Client: The target is the rubrerythrin diiron-binding domain-containing protein from bacteria.

Target sequence: MNTAAGRPGGHAMSEAKKQEMIKAIKDAIMVEIKGQQLYHHAATQTTDPQAKAMFEMLARDEDDHVRILMVQYKSLMEDGAINLDDVHPAEVDHGSQGVISDDFKKSIKRGEFEMAIIGIGCDLENKAIAYYKKHAAKTEDPDLKQLFTWLVEWEDGHLAQLMELERIYQDAYWADQGFSPM

Starting binder: KKYPEDFENYSHEELLDFLIAQVRDFLSIGGADPDDVEEIVKEYYEVYKVAQISQLKFNIRAFNFVLNN

Co-folded model of the target and the binder:
Amino acid sequence: MNTAAGRPGGHAMSEAKKQEMIKAIKDAIMVEIKGQQLYHHAATQTTDPQAKAMFEMLARDEDDHVRILMVQYKSLMEDGAINLDDVHPAEVDHGSQGVISDDFKKSIKRGEFEMAIIGIGCDLENKAIAYYKKHAAKTEDPDLKQLFTWLVEWEDGHLAQLMELERIYQDAYWADQGFSPM
Amino acid sequence: KKYPEDFENYSHEELLDFLIAQVRDFLSIGGADPDDVEEIVKEYYEVYKVAQISQLKFNIRAFNFVLNN
């Protein structure tokens, strides 16, 4: 947003606006670290190789989110601005862009651990999406709005993958419990 | 740079202590209020205290990059 009074030398952000953005980024990093922890934990604990590969991909995506946000925190604190020049959304979130293959769907084994992780993951992703939607709508800084809008899209992709897996595990669970129409 | 010399052999507690020092430095960039920094450091500690060693090592490298570049 341009200032109303003229053309200041490149920094038109009020101190109050800057502090709001700093807090929003600090809180965002914590949101991402919680997801990062979940998927790294799941990847090391699962005995299902296909689940492991998926959790590792989600964990890597969360690692990228954390790194991106940390760089923006530093840019804001040191330079007074968000700088998206090095953020390339087409190269982020490979897990959210993947199609779950028929082979992967068939190989995913039933497991109470995996079902629990998927449920917790859906909850965390929903909370992250709500957080980013709220702050993208609230901020007047176009670069922060763009960054949080990308994060909404990235986390929507994660949620979609987790919900598909949840459905697959639930169907397999009920079949194993003998609730078939036979 | 003051990386642990034998980073691969560090215990979870040693990695955690190093990482929390980095988190404090990161949150202090630009002269942030020390009381606010410590409040947030406590939140990071609770998350990292139960994190896997792989996550601790990744974040140590990420904070080092941000702090030194």
């Amino acid at each position: 947003m341009n200032t109303a009074a003229g053309r200041p030398g490149g920094h038109a952000m009020s101190e109050a606006k800057k502090q709001e953005m700093i807090k929003a980024i600090k809180d965002a990093i914590m949101v991402e670290i919680k997801g990062q922890q979940l998927y790294h934990h799941a990847a090391t604990q699962t005995t299902d190789p296909q689940a492991k590969a998926m959790f590792e991909m989600l964990a890597r995506d969360e690692d990228d989110h954390v790194r991106i946000l940390m760089v923006q925190y530093k840019s804001l604190m040191e330079d007074g601005a968000i700088n998206l020049d090095d953020v390339h959304p087409a190269e982020v979130d490979h897990g959210s862009q993947g199609v779950i293959s028929d082979d992967f769907k068939k190989s995913i084994k039933r497991g109470e651990f995996e079902m629990a992780i998927i449920g917790i993951g859906c909850d965390l992703e929903n909370k992250a999406i709500a957080y980013y939607k709220k702050h993208a709508a609230k901020t007047e800084d176009p670069d922060l709005k763009q960054l949080f809008t990308w994060l909404v899209e990235w986390e929507d992709g994660h949620l979609a993958q987790l919900m598909e897996l949840e459905r697959i595990y639930q169907d397999a669970y009920w079949a194993d419990q003998g609730f078939s129409p036979m | 740079k003051k990386y642990p010399e034998d980073f691969e052999n560090y215990s979870h507690e040693e990695l955690l202590d190093f990482l929390i020092a980095q988190v404090r430095d990161f949150l202090s960039i630009g002269g942030a209020d020390p009381d606010d920094v410590e409040e947030i450091v406590k939140e990071y500690y609770e998350v990292y205290k139960v994190a896997q060693i792989s996550q601790l090592k990744f974040n140590i490298r990420a904070f080092n990059f941000v702090l030194n570049n």

Consultant: Every structure and outcome here is a computed prediction rather than a measurement.

Client: How does the binder fare with Phe26Met in helix 1 and Tyr44Leu in helix 2?

Consultant: This candidate comes out behind the start in the prediction. Neither design has a reliably placed complex, so contacts cannot explain the result, and neither substitution can be blamed individually.

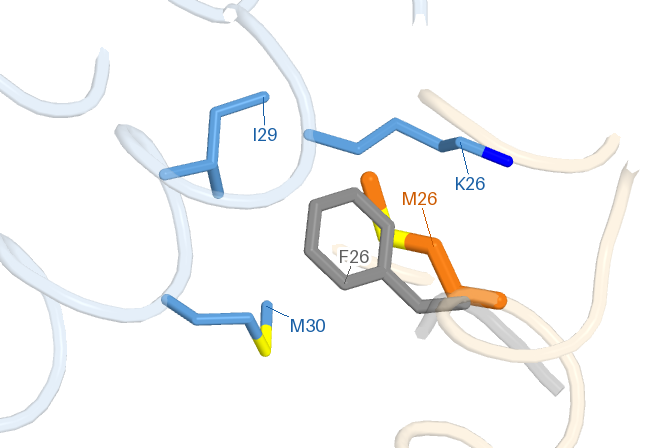
Phe26Met near target Lys26, Ile29 and Met30, with the old binder overlaid on the new pose, the old side chain gray, the new orange and target residues blue. Each close-up shows one of several predicted models, with close polar atoms joined by dashes; some don't hold up in repeat predictions, and the text doesn't count them.

Client: What about Tyr44Phe alone?

Consultant: It also falls behind. The ring stays and the hydroxyl goes, but the binder's placement remains too uncertain to say why that matters.

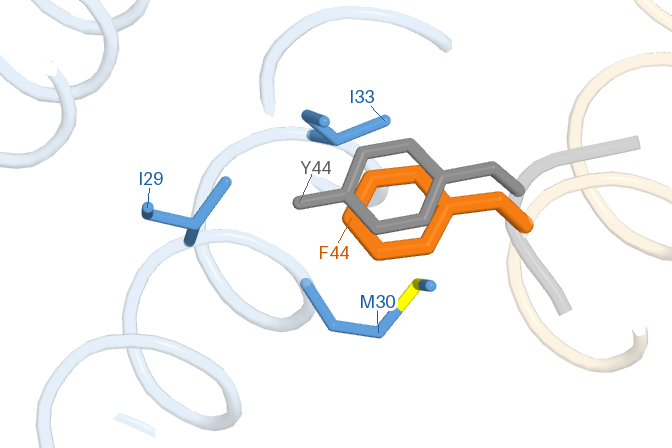
Tyr44Phe beside target Ile29, Met30 and Ile33.

Client: And Ala51Leu, in the loop after helix 2?

Consultant: The prediction puts it behind, leaving the start as the incumbent. The side chain is larger and more hydrophobic, but again there are no dependable contacts to interpret.

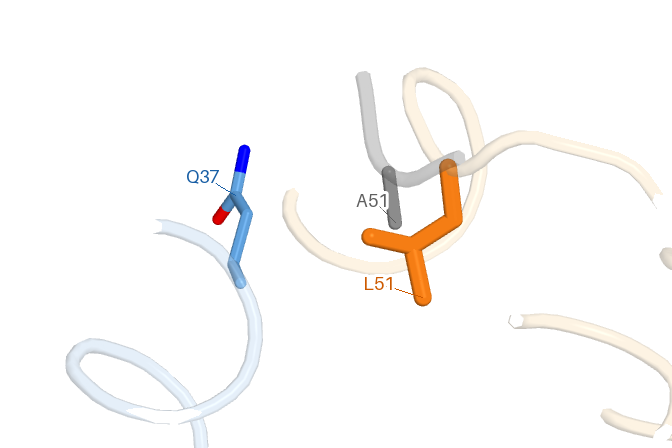
Ala51Leu near target Gln37.

Client: Suppose Tyr44Met comes with Ala62Gln, in helix 3?

Consultant: That pair comes out far ahead and becomes the incumbent. The binder now has a credible pose, with its Met44 against target Met30 and Ile33. Its Gln62 touches target Met70 and hydrogen-bonds to the backbone of target Asp63. Flexible methionine plausibly suits that hydrophobic patch, and glutamine reaches farther than alanine, but the credit cannot be divided between them.

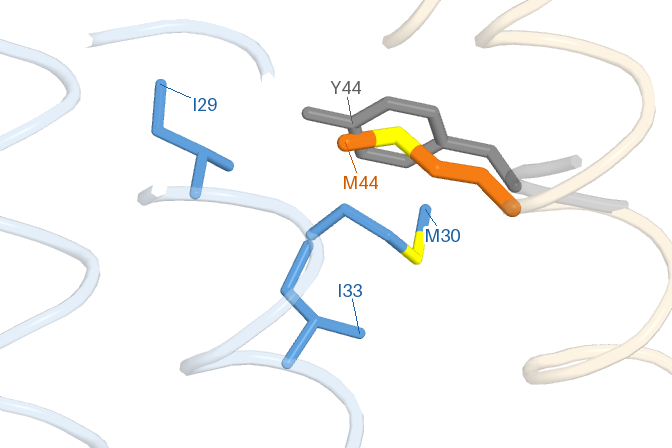
Tyr44Met with target Ile29, Met30 and Ile33.

Client: From there, what do Gln62His and Phe63Met do in helix 3?

Consultant: Together they come out behind. Binder His62 touches and hydrogen-bonds to target Arg67 in place of glutamine's contacts, while Met63 meets target Met70 as phenylalanine does. The pose also moves, taking binder Phe26 off target Ile29 and Tyr73 and onto Val71 and Lys74. The cost could lie in either substitution or in that rearrangement.

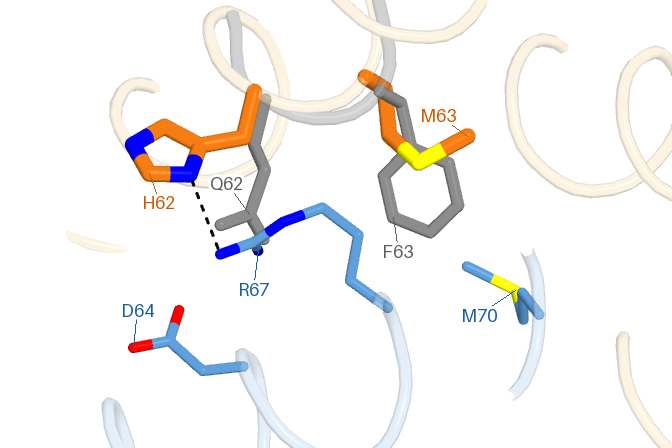
Gln62His and Phe63Met near target Asp64, Arg67 and Met70, with the old binder overlaid on the new pose.

Client: How about Phe18Leu in helix 1?

Consultant: It comes out far ahead in the prediction and is carried forward. Neither side chain makes lasting contact with the target, but the pose changes. Binder Phe26 leaves target Met70 and settles against target Lys26, adding a backbone hydrogen bond. Binder Leu27 moves its packing from target Lys26 to Met30 and loses a backbone bond to target Tyr73. The benefit seems indirect, perhaps through how the binder's helices fit together.

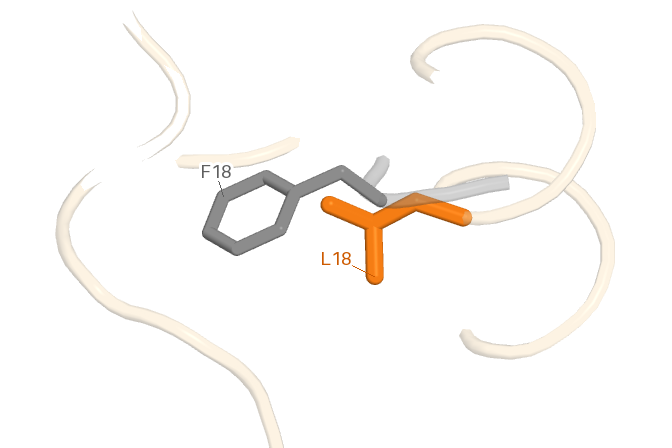
Phe18Leu, with no target residue close enough to draw.

Client: What happens with Tyr48Leu in helix 2?

Consultant: This candidate moves ahead and takes over as incumbent. Leucine keeps tyrosine's contact with target Gln37 but gives up target Ile33. Elsewhere, binder Ile40 now reaches target Met30, binder Val47 meets target Lys34, and binder Gln62 meets target Val66. A smaller side chain may let the surrounding surfaces close together.

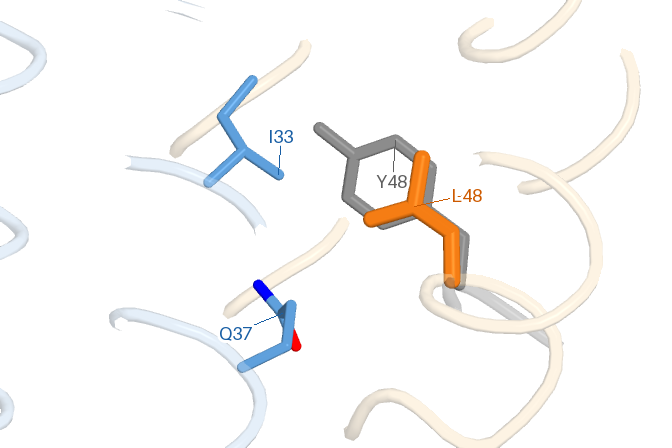
Tyr48Leu beside target Ile33 and Gln37.

Client: And Ile40Glu, earlier in that helix?

Consultant: It comes out about level, so Ile40 stays. Glutamate still rests on target Met30, presumably through its nonpolar stem. Binder Met44 gains contact with target Lys34, while binder Leu27 loses its backbone hydrogen bond to target Lys26.

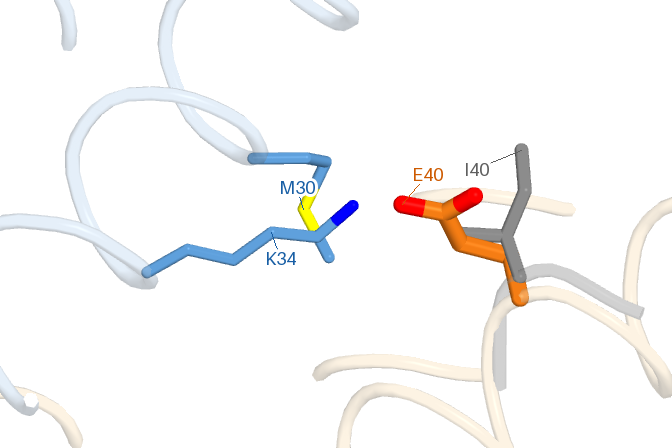
Ile40Glu near target Met30 and Lys34.

Client: Where does Glu43Phe, also in helix 2, land?

Consultant: Far behind the incumbent. Both side chains lie against target Lys34, but only glutamate can form a salt bridge with it. Binder Ile40 and Val47 also lose their respective contacts with target Met30 and Lys34. The missing charge pair is the likely cost, and a new hydrogen bond from binder Gln52 to target Thr44 does not compensate.

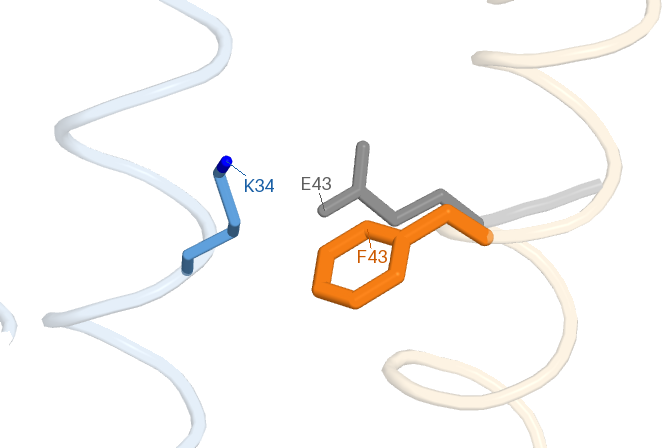
Glu43Phe beside target Lys34.

Client: Returning to binder position 40, what about Ile40Ala?

Consultant: The prediction is roughly a tie, and the incumbent remains. Alanine no longer reaches target Met30, and binder Gln62 loses touch with target Arg67. Since glutamate is tolerated too, this position's packing appears dispensable.

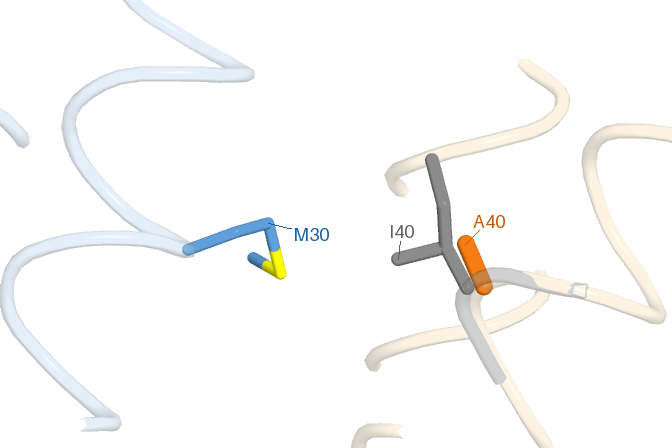
Ile40Ala near target Met30.

Client: How does Val66Ile in the binder's helix 3 compare?

Consultant: It comes out behind. Isoleucine touches target Met70 and Tyr73 just as valine does, but binder Gln62 loses target Val66, and binder Phe63 loses target Met30. Even one extra carbon may nudge the helix out of its close fit.

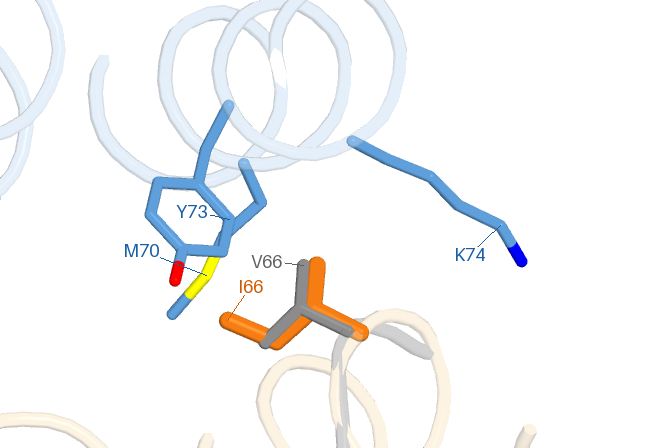
Val66Ile with target Met70, Tyr73 and Lys74.

Client: And Phe26Asn in helix 1?

Consultant: That candidate falls far behind. Phenylalanine spans target Lys26, Ile29, Met30 and Tyr73. Asparagine keeps the packing and backbone bond with Lys26 and adds a hydrogen bond to Tyr73, but loses the remaining packing. Binder Leu27 also loses its backbone bond to target Lys26. A small polar group apparently cannot replace the ring's broad hydrophobic coverage.

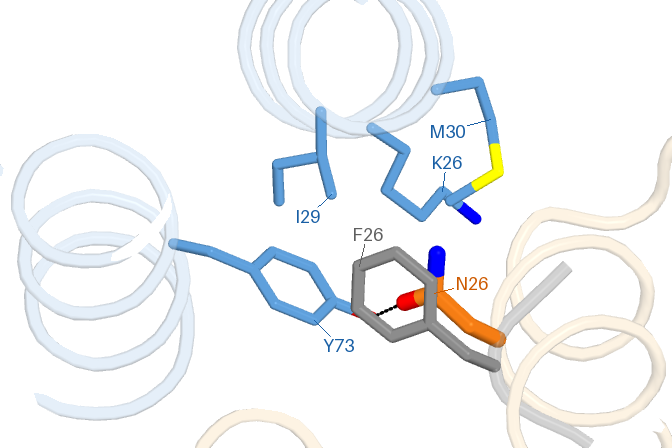
Phe26Asn among target Lys26, Ile29, Met30 and Tyr73.

Client: What does Phe58Tyr do in helix 3?

Consultant: It finishes about even and is not kept. Either ring lies against target Asp63, and tyrosine adds a hydrogen bond to that residue's backbone. The bond may only repay the cost of taking the hydroxyl out of water.

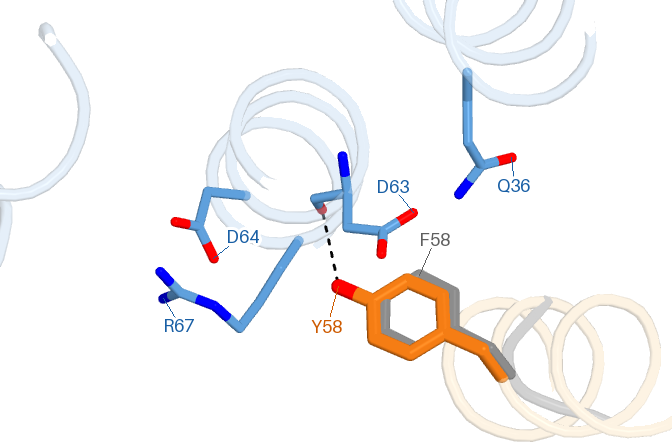
Phe58Tyr near target Gln36, Asp63, Asp64 and Arg67.

Client: Farther along that helix, what about Phe65Ser?

Consultant: This one also comes out level, so Phe65 stays. Phenylalanine contacts target Met70, Val71 and Lys74, with a backbone hydrogen bond to Lys74, whereas serine only grazes Met70 and Lys74. Binder Met44 picks up target Lys34, but the contacts do not really explain why losing the ring is tolerated.

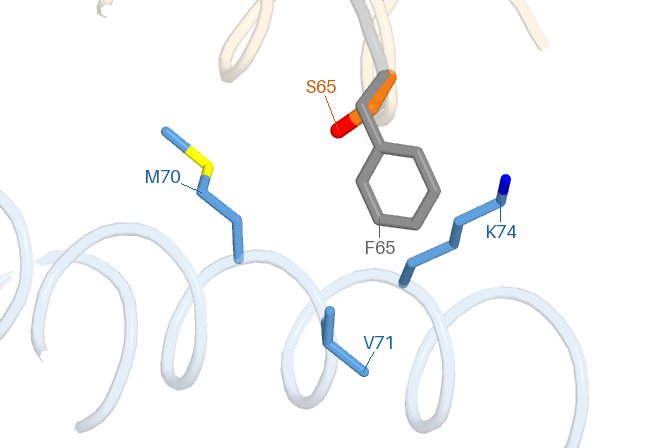
Phe65Ser beside target Met70, Val71 and Lys74.

Client: And next door on the binder, Val66Tyr?

Consultant: The prediction places it far behind. Tyrosine keeps target Met70 but trades target Tyr73 for Lys74, and binder Gln62 comes away from target Val66, Arg67 and Met70. Taken with isoleucine, this suggests a tight space where more bulk brings more disruption.

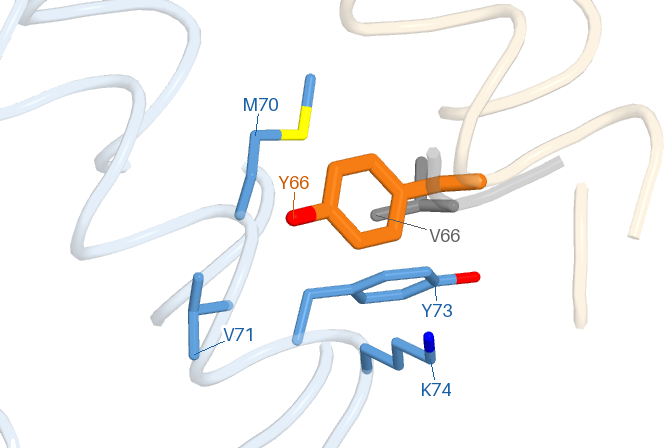
Val66Tyr with target Met70, Val71, Tyr73 and Lys74.

Client: How does Ile29Met fare, in the binder loop after helix 1?

Consultant: It roughly ties with the incumbent and is not adopted. Either residue hydrogen-bonds to target Lys26 through its backbone, which may explain the tolerance. Binder Leu27 loses its own bond to that lysine, and binder Gln52 leaves target Thr44, without evident cost.

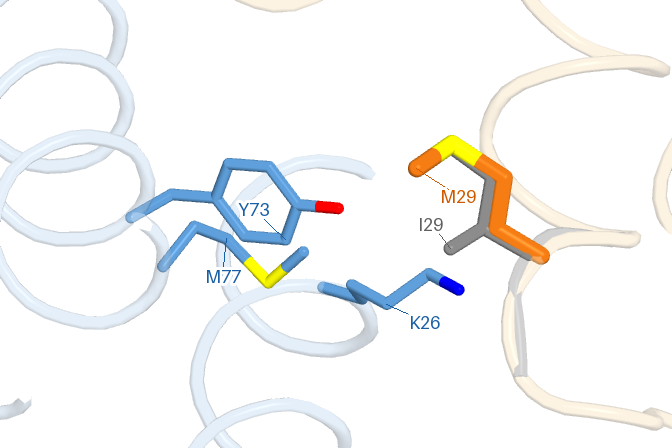
Ile29Met near target Lys26, Tyr73 and Met77.

Client: And Ile29Glu at the same position?

Consultant: It comes out far behind. Glutamate forms a salt bridge with target Lys74, but the backbone bonds from binder positions 27 and 29 to target Lys26 both disappear. Methionine preserves the one at position 29, so the charge may be drawing the loop away from a useful arrangement.

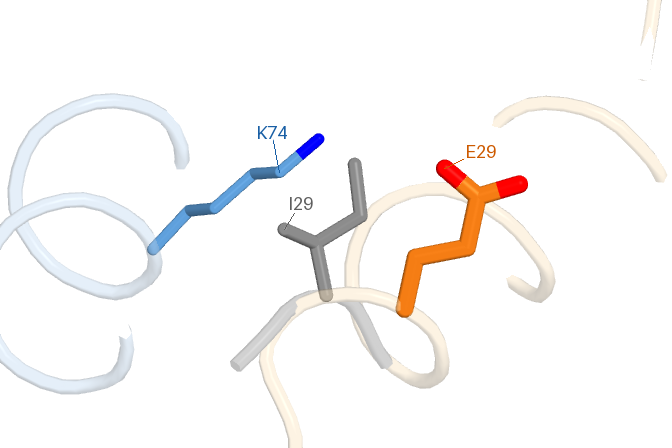
Ile29Glu near target Lys74, with the old binder overlaid on the new pose.

Client: Which design is best overall?

Consultant: The one carrying Phe18Leu, Tyr44Met, Tyr48Leu and Ala62Gln. It comes out far ahead of the start, with a confidently predicted interface.

Final binder: KKYPEDFENYSHEELLDLLIAQVRDFLSIGGADPDDVEEIVKEMYEVLKVAQISQLKFNIRQFNFVLNN

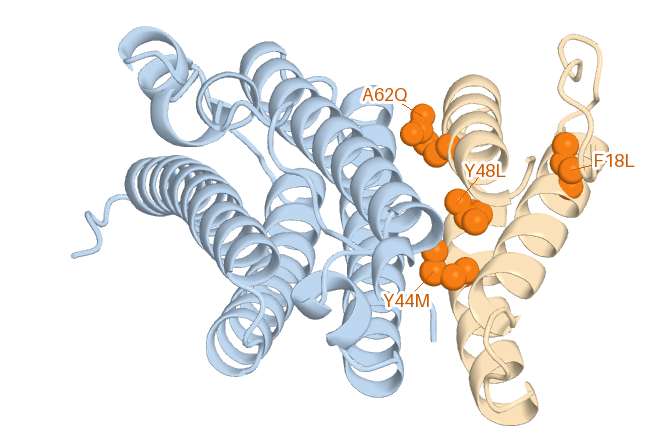
The final complex, with the target pale blue, the binder pale orange and side chains that differ from the start as orange spheres.

Client: So what does this target want from a binder?

Consultant: The predictions favor hydrophobic coverage of the target's helical surface around Ile29, Met30, Ile33, Met70 and Tyr73. The binder supplies it with a broad ring at Phe26 and a compact side chain at Val66, alongside Leu27, Met44 and Phe63. Binder Gln62 lies along target Val66, Arg67 and Met70, though its advantage over alanine is seen only together with Met44. Leucine is favored over the starting aromatics at binder positions 18 and 48, probably for overall fit.

Around that patch, they favor a negative charge at binder position 43 facing target Lys34, and a loop backbone at position 29 bonded to target Lys26. Binder Gln55 and Asn59 hydrogen-bond to target His40 and Gln36 respectively, but no candidate tests them. Binder positions 40, 58 and 65 tolerate the substitutions tried.

On the binder, the predictions argue against a small polar residue at 26, glutamate at 29, an aromatic in place of the charge at 43, and extra bulk at 66, even when the candidate gains a hydrogen bond or salt bridge in return.